Design review of a minibinder against a Methanospirillum hungatei protein

The target was an ADP ribosyltransferase domain-containing protein from Methanospirillum hungatei.

Target sequence: MYLHIANIDSSFNKPDSITTERNNHFFGLGIEKAKDIIKDGAYHEPAYRSSSLDLSTAYGFAAKERDESGFCNVFMFQTPPGTKALSLGDGEYEYLMPRGEEYVVGDIFNADRFEYKHTDYGVERVTPLEKVRMILLKRVIR

Starting binder sequence: MKKEINYSILYLEDGKVLIFLSLVDKENPKNVIISKLVLVPAEELNIEEELEKFRKYVEKELR

Here is the predicted structure of the unmutated complex.
Amino acid sequence: MYLHIANIDSSFNKPDSITTERNNHFFGLGIEKAKDIIKDGAYHEPAYRSSSLDLSTAYGFAAKERDESGFCNVFMFQTPPGTKALSLGDGEYEYLMPRGEEYVVGDIFNADRFEYKHTDYGVERVTPLEKVRMILLKRVIR
Amino acid sequence: MKKEINYSILYLEDGKVLIFLSLVDKENPKNVIISKLVLVPAEELNIEEELEKFRKYVEKELR
């Protein structure tokens, strides 16, 4: 769909698509793809990498596949202010990165569980989630 | 404008804790305003202290 691709590409140039803050972007992949990325130490995304600023959203996608040790795989990268990232405007804090992004694998953390909490309503909600492998990526800037 | 601090705490196998903190606009959830990553030993974890540090960091960055 060439028209749709051109429209998406041009949307990254709009002021609303330029970030003003430092953000953590999370996304999940299946175990075979994650193993390849970890083995290669690098990840090339030819398409628009979808990510969420909310870890639990990314975990939901990742948790569809777990390895033999019970770990699903969540990737994270950080963006500085001034990064082109297209907000999808949904309640899941989703962003698209421009197509063709490249990443280098950094630290990998194996977590036994994690918790998600809200603080502004005075209500503490703890969602005890299962094992997650966090793979930190560094964006290759060109 | 209604703002909220969301956070995730990952308890790592090596006895450390990885914390992701975000300030979000509840009325416009696509607008994550500021986020931070913290790595500390589990025995040094004090979530109330980390939240207060984050609130001060936010105030300084948004002044």

Nothing was measured experimentally; all structures and binding effects are computational predictions.

The first design changed binder S to W at position 35, on the third strand, where serine had only grazed target R22 and N24. The predicted call was worse. No reliable bound structure emerged, possibly because the large indole ring lacked room beside these polar residues. The starting binder remained the baseline.

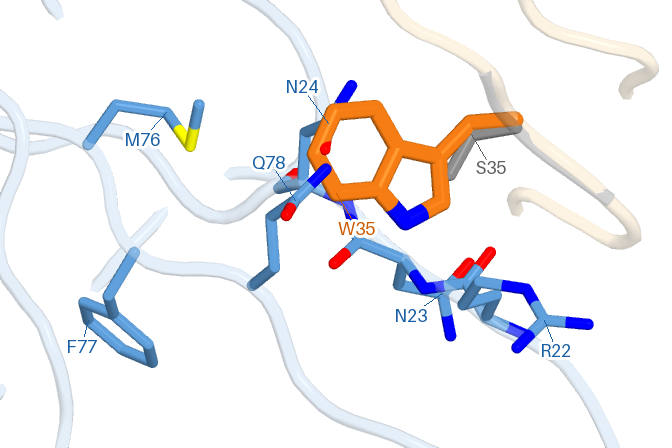
S to W at position 35 is overlaid on the earlier pose near target R22, N23 and N24, with the old side chain gray, the new one orange and target residues blue. These views use one predicted model apiece and draw its polar contacts as dashes; a bond that most other predictions lack is treated as absent in the text.

The next design combined S to F at position 8, Y to Q at position 11 and S to H at position 35. On the binder's first strand, S8 lay lightly against target L55 and F114 through Y116. Binder Y11 paired its backbone with target D112 and R113, leaned on R113 and E115, and hydrogen bonded to E115; S35 had its faint contacts as before. Edited this way, the binder was expected to bind less strongly, and the baseline stayed. Its placement was uncertain. Crowding at either serine site or loss of the tyrosine ring could have been responsible.

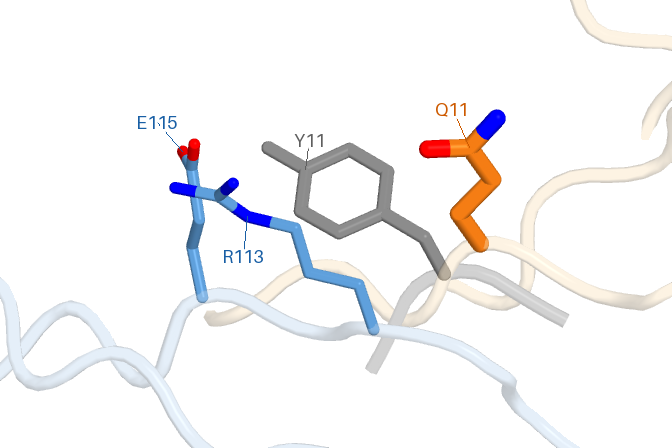
Y to Q at position 11 is shown with target R113 and E115.

Another design changed L to Y at position 12, where the first-strand leucine rested on target F109 and A111. Benchmarked against the baseline, it ranked lower for predicted binding and was set aside. No dependable complex was found. This hydrophobic patch probably suited compact leucine better than a longer ring with a polar tip.

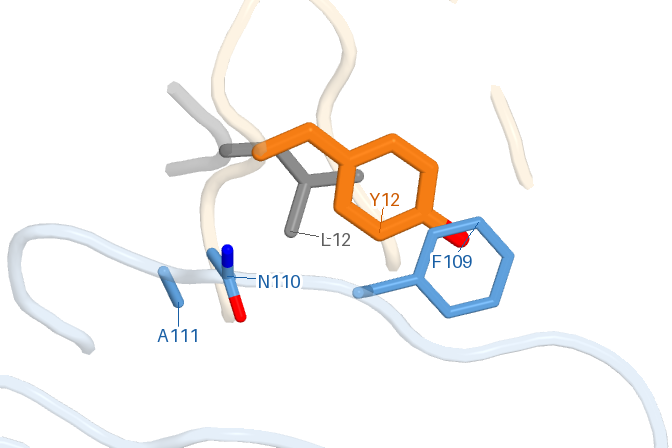
L to Y at position 12 is overlaid on the earlier pose beside target F109, N110 and A111.

Next came V to W at position 32, a binder loop residue that brushed target N23 and L53. With this mutation, predicted binding got better, and the design became the baseline. Tryptophan lay against target L53, D54 and Y93 and made a backbone hydrogen bond to N23, while binder S35 settled against target N23 and N24. The broad ring plausibly covered surface that valine could not reach in this setting.

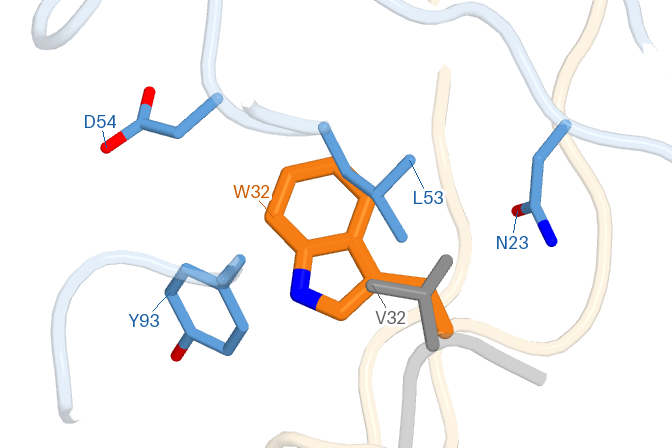
V to W at position 32 is shown with target N23, L53, D54 and Y93.

The following design carried N to E at position 6, S to I at position 35 and E to G at position 61. Binder N6, on the first strand, rested on target H118. Binder S35 now paired its backbone with target R22 and touched N23 and N24, while helical E61 had no consistent contact. The takeaway was that predicted binding deteriorated, so the baseline held. With no trustworthy structure, the cause stayed open, although isoleucine adds bulk at a polar site and glycine tends to destabilize helices.

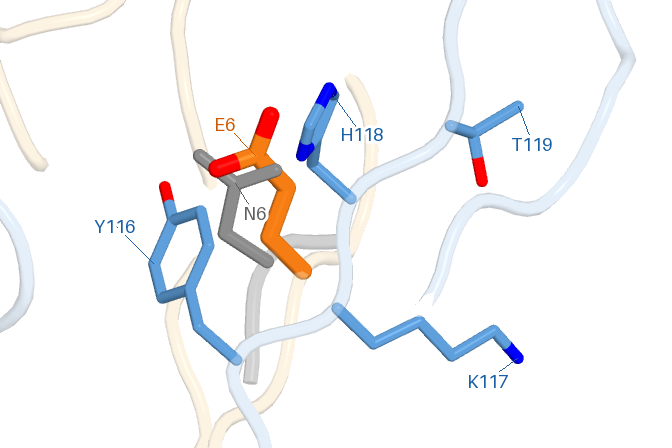
N to E at position 6 is overlaid on the earlier pose near target Y116, K117, H118 and T119.

Then came L to K at position 12, K to S at position 30 and I to A at position 33. Binder L12 covered target F109 and A111, loop residue K30 touched target S87 and made a backbone hydrogen bond to Y95, and third-strand I33 leaned on target E21. The computed call was worse, and none was kept. The binder could not be placed with confidence. A charge on the hydrophobic patch was a plausible cost, as was shortening the other two side chains.

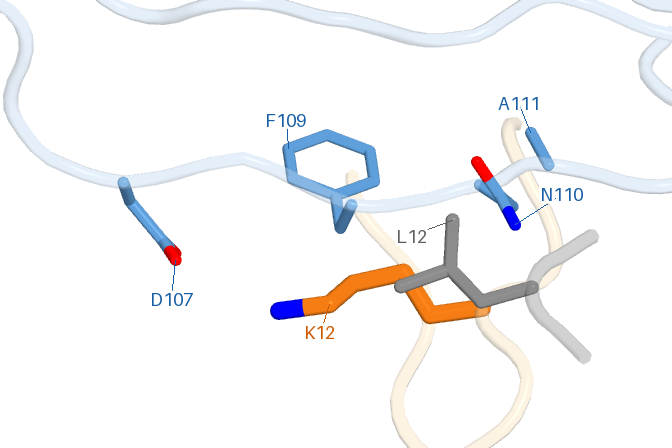
L to K at position 12 is shown with target D107, F109, N110 and A111.

A further design made F to Q at position 20, I to L at position 33 and Y to R at position 57. Binder F20, on the second strand, sat against target F26, L55, M76 and M134. Binder I33 touched target E21, and helical Y57 skimmed target R22. So edited, the binder was predicted to bind about as strongly, leaving the baseline unchanged. The pose shifted: Q20 hydrogen bonded to the backbone of target L53 and L55, L33 grazed target F12, and R57 found no steady partner. Binder L10 exchanged target M134 for L55, and L18 left target F109. New contacts may have offset the lost aromatic packing.

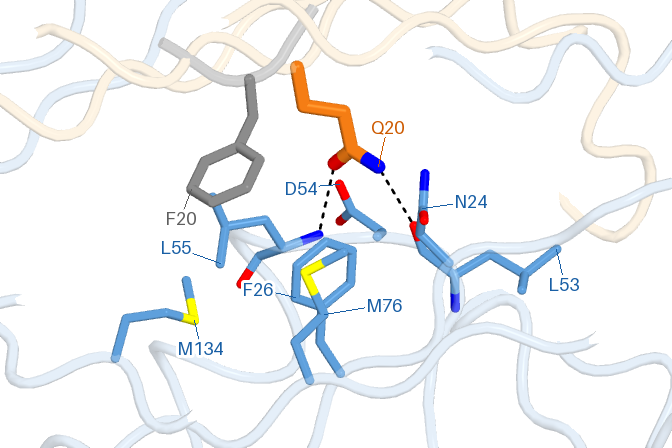
F to Q at position 20 is shown with target F26, L53, L55, M76 and M134.

The next mutations were L to I at position 10, K to R at position 36 and L to D at position 62. Binder L10, on the first strand, nestled against target A111, F114 and M134. Third-strand K36 and helical L62 only brushed target N24 and E21, respectively. Against the baseline, this variant ranked far lower for predicted binding and was dropped. It gave no credible pose. Isoleucine's branching near the backbone may have fitted poorly, or aspartate may have been repelled by target E21.

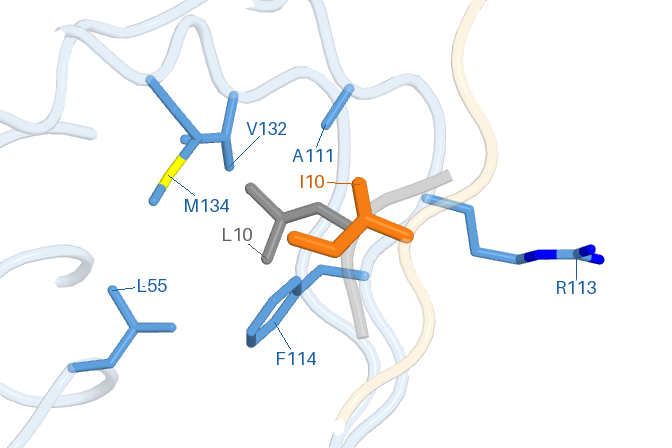
L to I at position 10 is shown with target A111, F114, V132 and M134.

Another design joined Y to D at position 11, P to N at position 29 and L to F at position 62. Binder Y11 lay across target R113 and E115, loop residue P29 touched target Y93, and L62 was just within reach of target E21. Here predicted binding got worse, and the baseline stood. The bound arrangement was unresolved. Aspartate would have removed the ring and brought negative charge near target E115, though the other mutations could also have mattered.

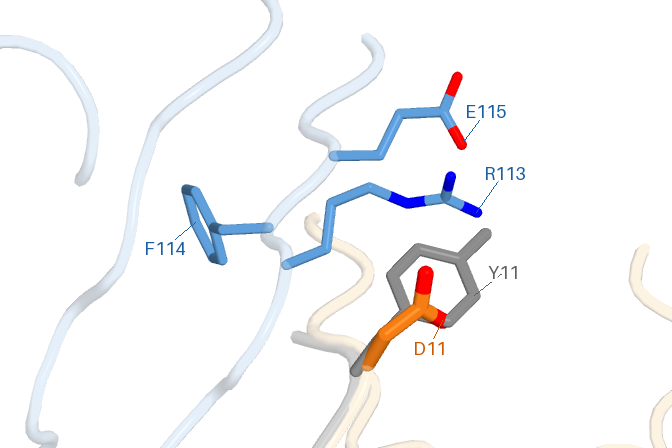
Y to D at position 11 is shown with target R113, F114 and E115.

The following design made I to S at position 9, E to S at position 13 and L to E at position 37. Binder I9 paired its backbone with target E115. Loop residue E13 did likewise with target N110, but lay near the similarly charged D112. Third-strand L37 hardly reached target M76. The takeaway was that predicted binding improved, making this the baseline. Both serines kept the backbone bonds, and E37 formed a salt bridge with target R22 and hydrogen bonds to N24 and Q78. Moving an acid from a repulsive site to a complementary one likely helped, although no mutation was tested alone.

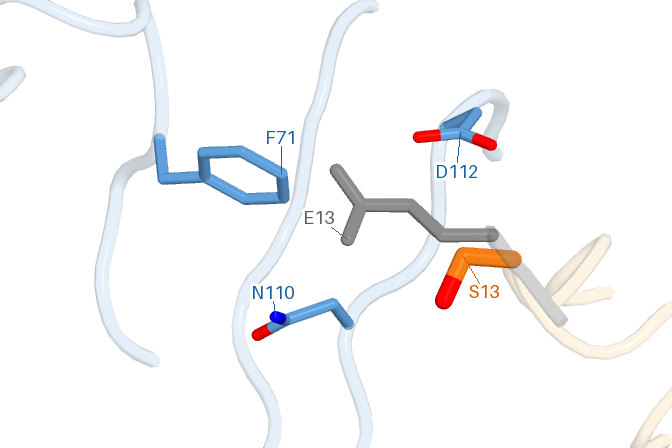
E to S at position 13 is shown with target F71, N110 and D112.

Next were N to G at position 6, S to D at position 13 and E to L at position 37. Binder N6 touched target H118, S13 bonded to the backbone of target N110, and E37 engaged target R22, N24 and Q78. The predicted call was far worse, and the baseline was retained. No convincing complex was obtained. Leucine could not supply glutamate's polar bonds, aspartate probably restored repulsion with target D112, and glycine may have loosened the first strand.

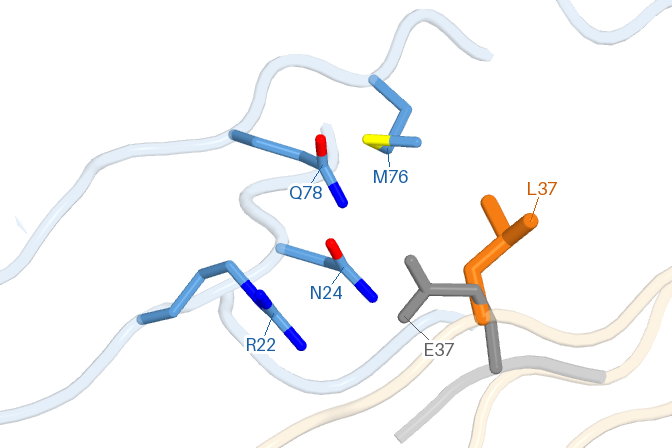
E to L at position 37 is shown with target R22, N24, M76 and Q78.

Then came K to E at position 2, S to A at position 22 and W to V at position 32. Neither binder K2, in a loop, nor S22, on the second strand, had a steady contact, while W32 covered target L53, D54 and Y93. With these mutations the binder was expected to bind more strongly, and it became the baseline. E2 and A22 also lacked steady partners, and V32 kept only target L53. However, binder N28 now met target Y93, I33 made a backbone hydrogen bond to target N23, and I34 touched target E21. Neighbors may have taken over tryptophan's role, but the contacts did not clearly explain the gain.

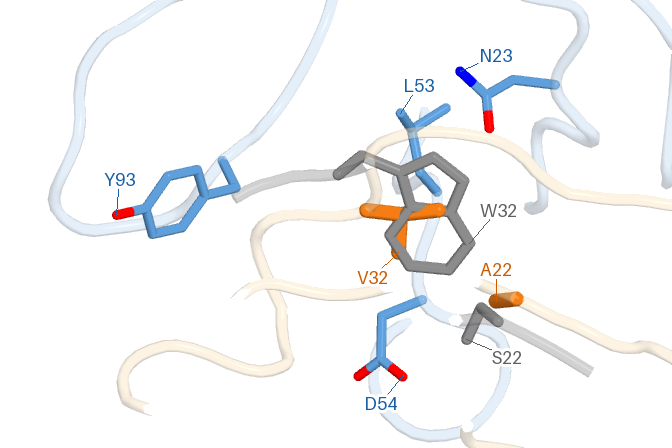
W to V at position 32 and S to A at position 22 are shown with target N23, L53, D54 and Y93.

A further design changed E to D at position 4, F to Y at position 20 and N to D at position 46. Binder E4, on the first strand, grazed target T119, F20 occupied the patch of target F26, L55, M76 and M134, and loop residue N46 had no regular partner. Compared with the baseline, it ranked higher for predicted binding and replaced it. D4 hydrogen bonded to the backbone of target D120 despite their like charges, Y20 kept phenylalanine's partners, and D46 stayed unengaged. Some third-strand contacts disappeared. The new bond may have helped, but credit could not be assigned.

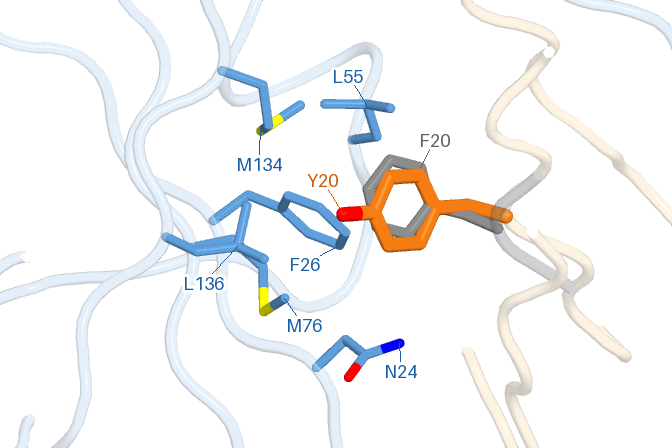
F to Y at position 20 is shown with target F26, L55, M76 and M134.

The next design carried Y to F at position 20, V to F at position 32 and K to Q at position 36. Binder Y20 lay on the same hydrophobic patch, V32 touched target L53 and D54, and K36 brushed target R22. This time predicted binding got much worse, so the baseline stayed. F20 kept the same partners, F32 added target Y93, and Q36 had no steady contact. Binder N28 lost target Y93, K30 lost a salt bridge to target E92, and L10 lost target V132. The ring at position 32 may have displaced useful loop contacts, though this was not isolated.

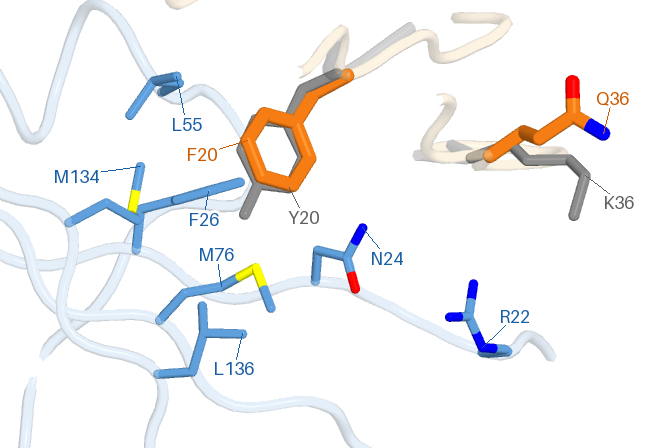
Y to F at position 20 and K to Q at position 36 are shown with target R22, N24, F26, L55, M76 and M134.

Another design changed only S to F at position 8, where the binder's serine sat against target F114. The takeaway was that predicted binding deteriorated sharply, and the mutation was discarded. No reliable pose remained. Despite the hydrophobic surroundings, there was probably too little space for a ring, consistent with the earlier combination containing this mutation.

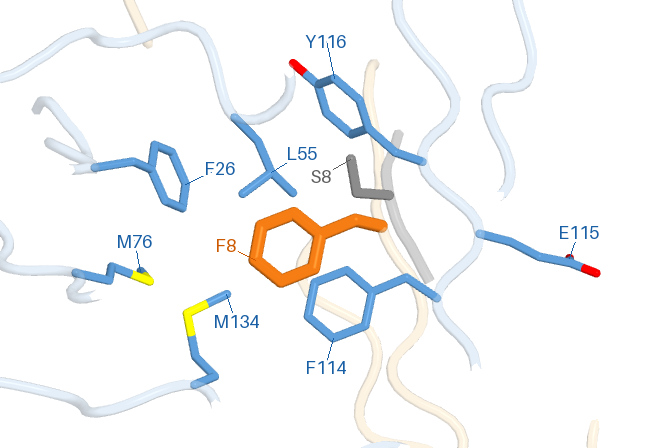
S to F at position 8 is shown with target F26, L55, F114 and Y116.

Then came N to H at position 6, Y to Q at position 11 and L to I at position 12. Binder N6 hydrogen bonded to target Y116 and touched H118, Y11 lay over target R113 and E115, and L12 covered target F109 and A111. The computed call was far worse, leaving the baseline in place. The binder's position was again uncertain. Changing several fitted side chains probably disturbed the first strand, but their separate effects were unknown.

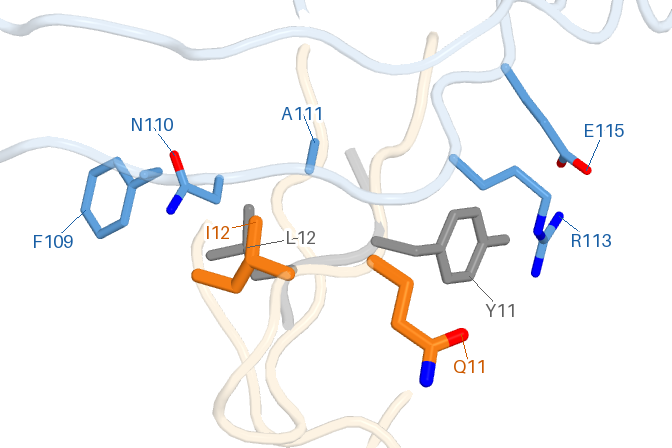
Y to Q at position 11 and L to I at position 12 are overlaid on the earlier pose with target F109, A111, R113 and E115.

The best design overall was the one that introduced binder D4, Y20 and D46, while retaining E2, S9, S13, A22 and E37. It ranked far above the start for predicted binding, with a confidently modelled interface.

Final binder sequence: MEKDINYSSLYLSDGKVLIYLALVDKENPKNVIISKEVLVPAEELDIEEELEKFRKYVEKELR

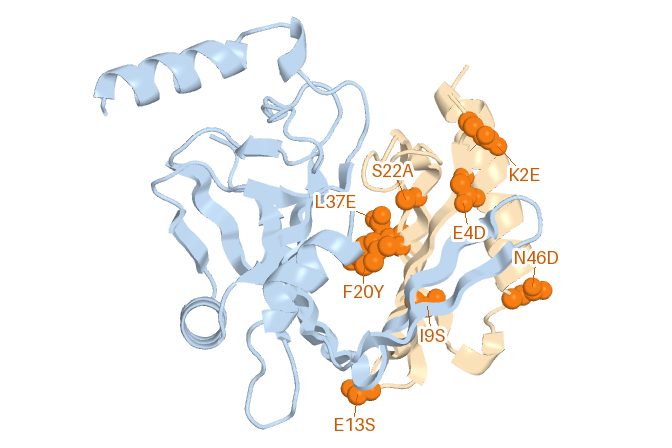
The final complex shows the target in pale blue, the binder in pale orange and side chains differing from the start as orange spheres.

The predictions favored a binder strand pairing its backbone along target N110 to K117, with a small residue at binder position 8 and leucine at position 12. Binder N6, L10 and Y11 also looked worth keeping, although they were only changed in combinations. Hydrophobic coverage came from binder L10 on target A111, F114, V132 and M134, from L12 and L18 on target F109, and from Y20 on target F26, L55, M76 and M134. The best design had tyrosine at position 20, though a glutamine variant held level in a shifted pose.

Around that core, the predictions favored neutral serine at binder position 13, glutamate at 37 facing target R22, N24 and Q78, and a loop reaching target L53, D54, E92 and Y93. The value of a ring at binder position 32 appeared to depend on the rest of the sequence. They argued against bulk at binder positions 8 and 35, tyrosine at 12 and, more tentatively, acids near target D112 and E115.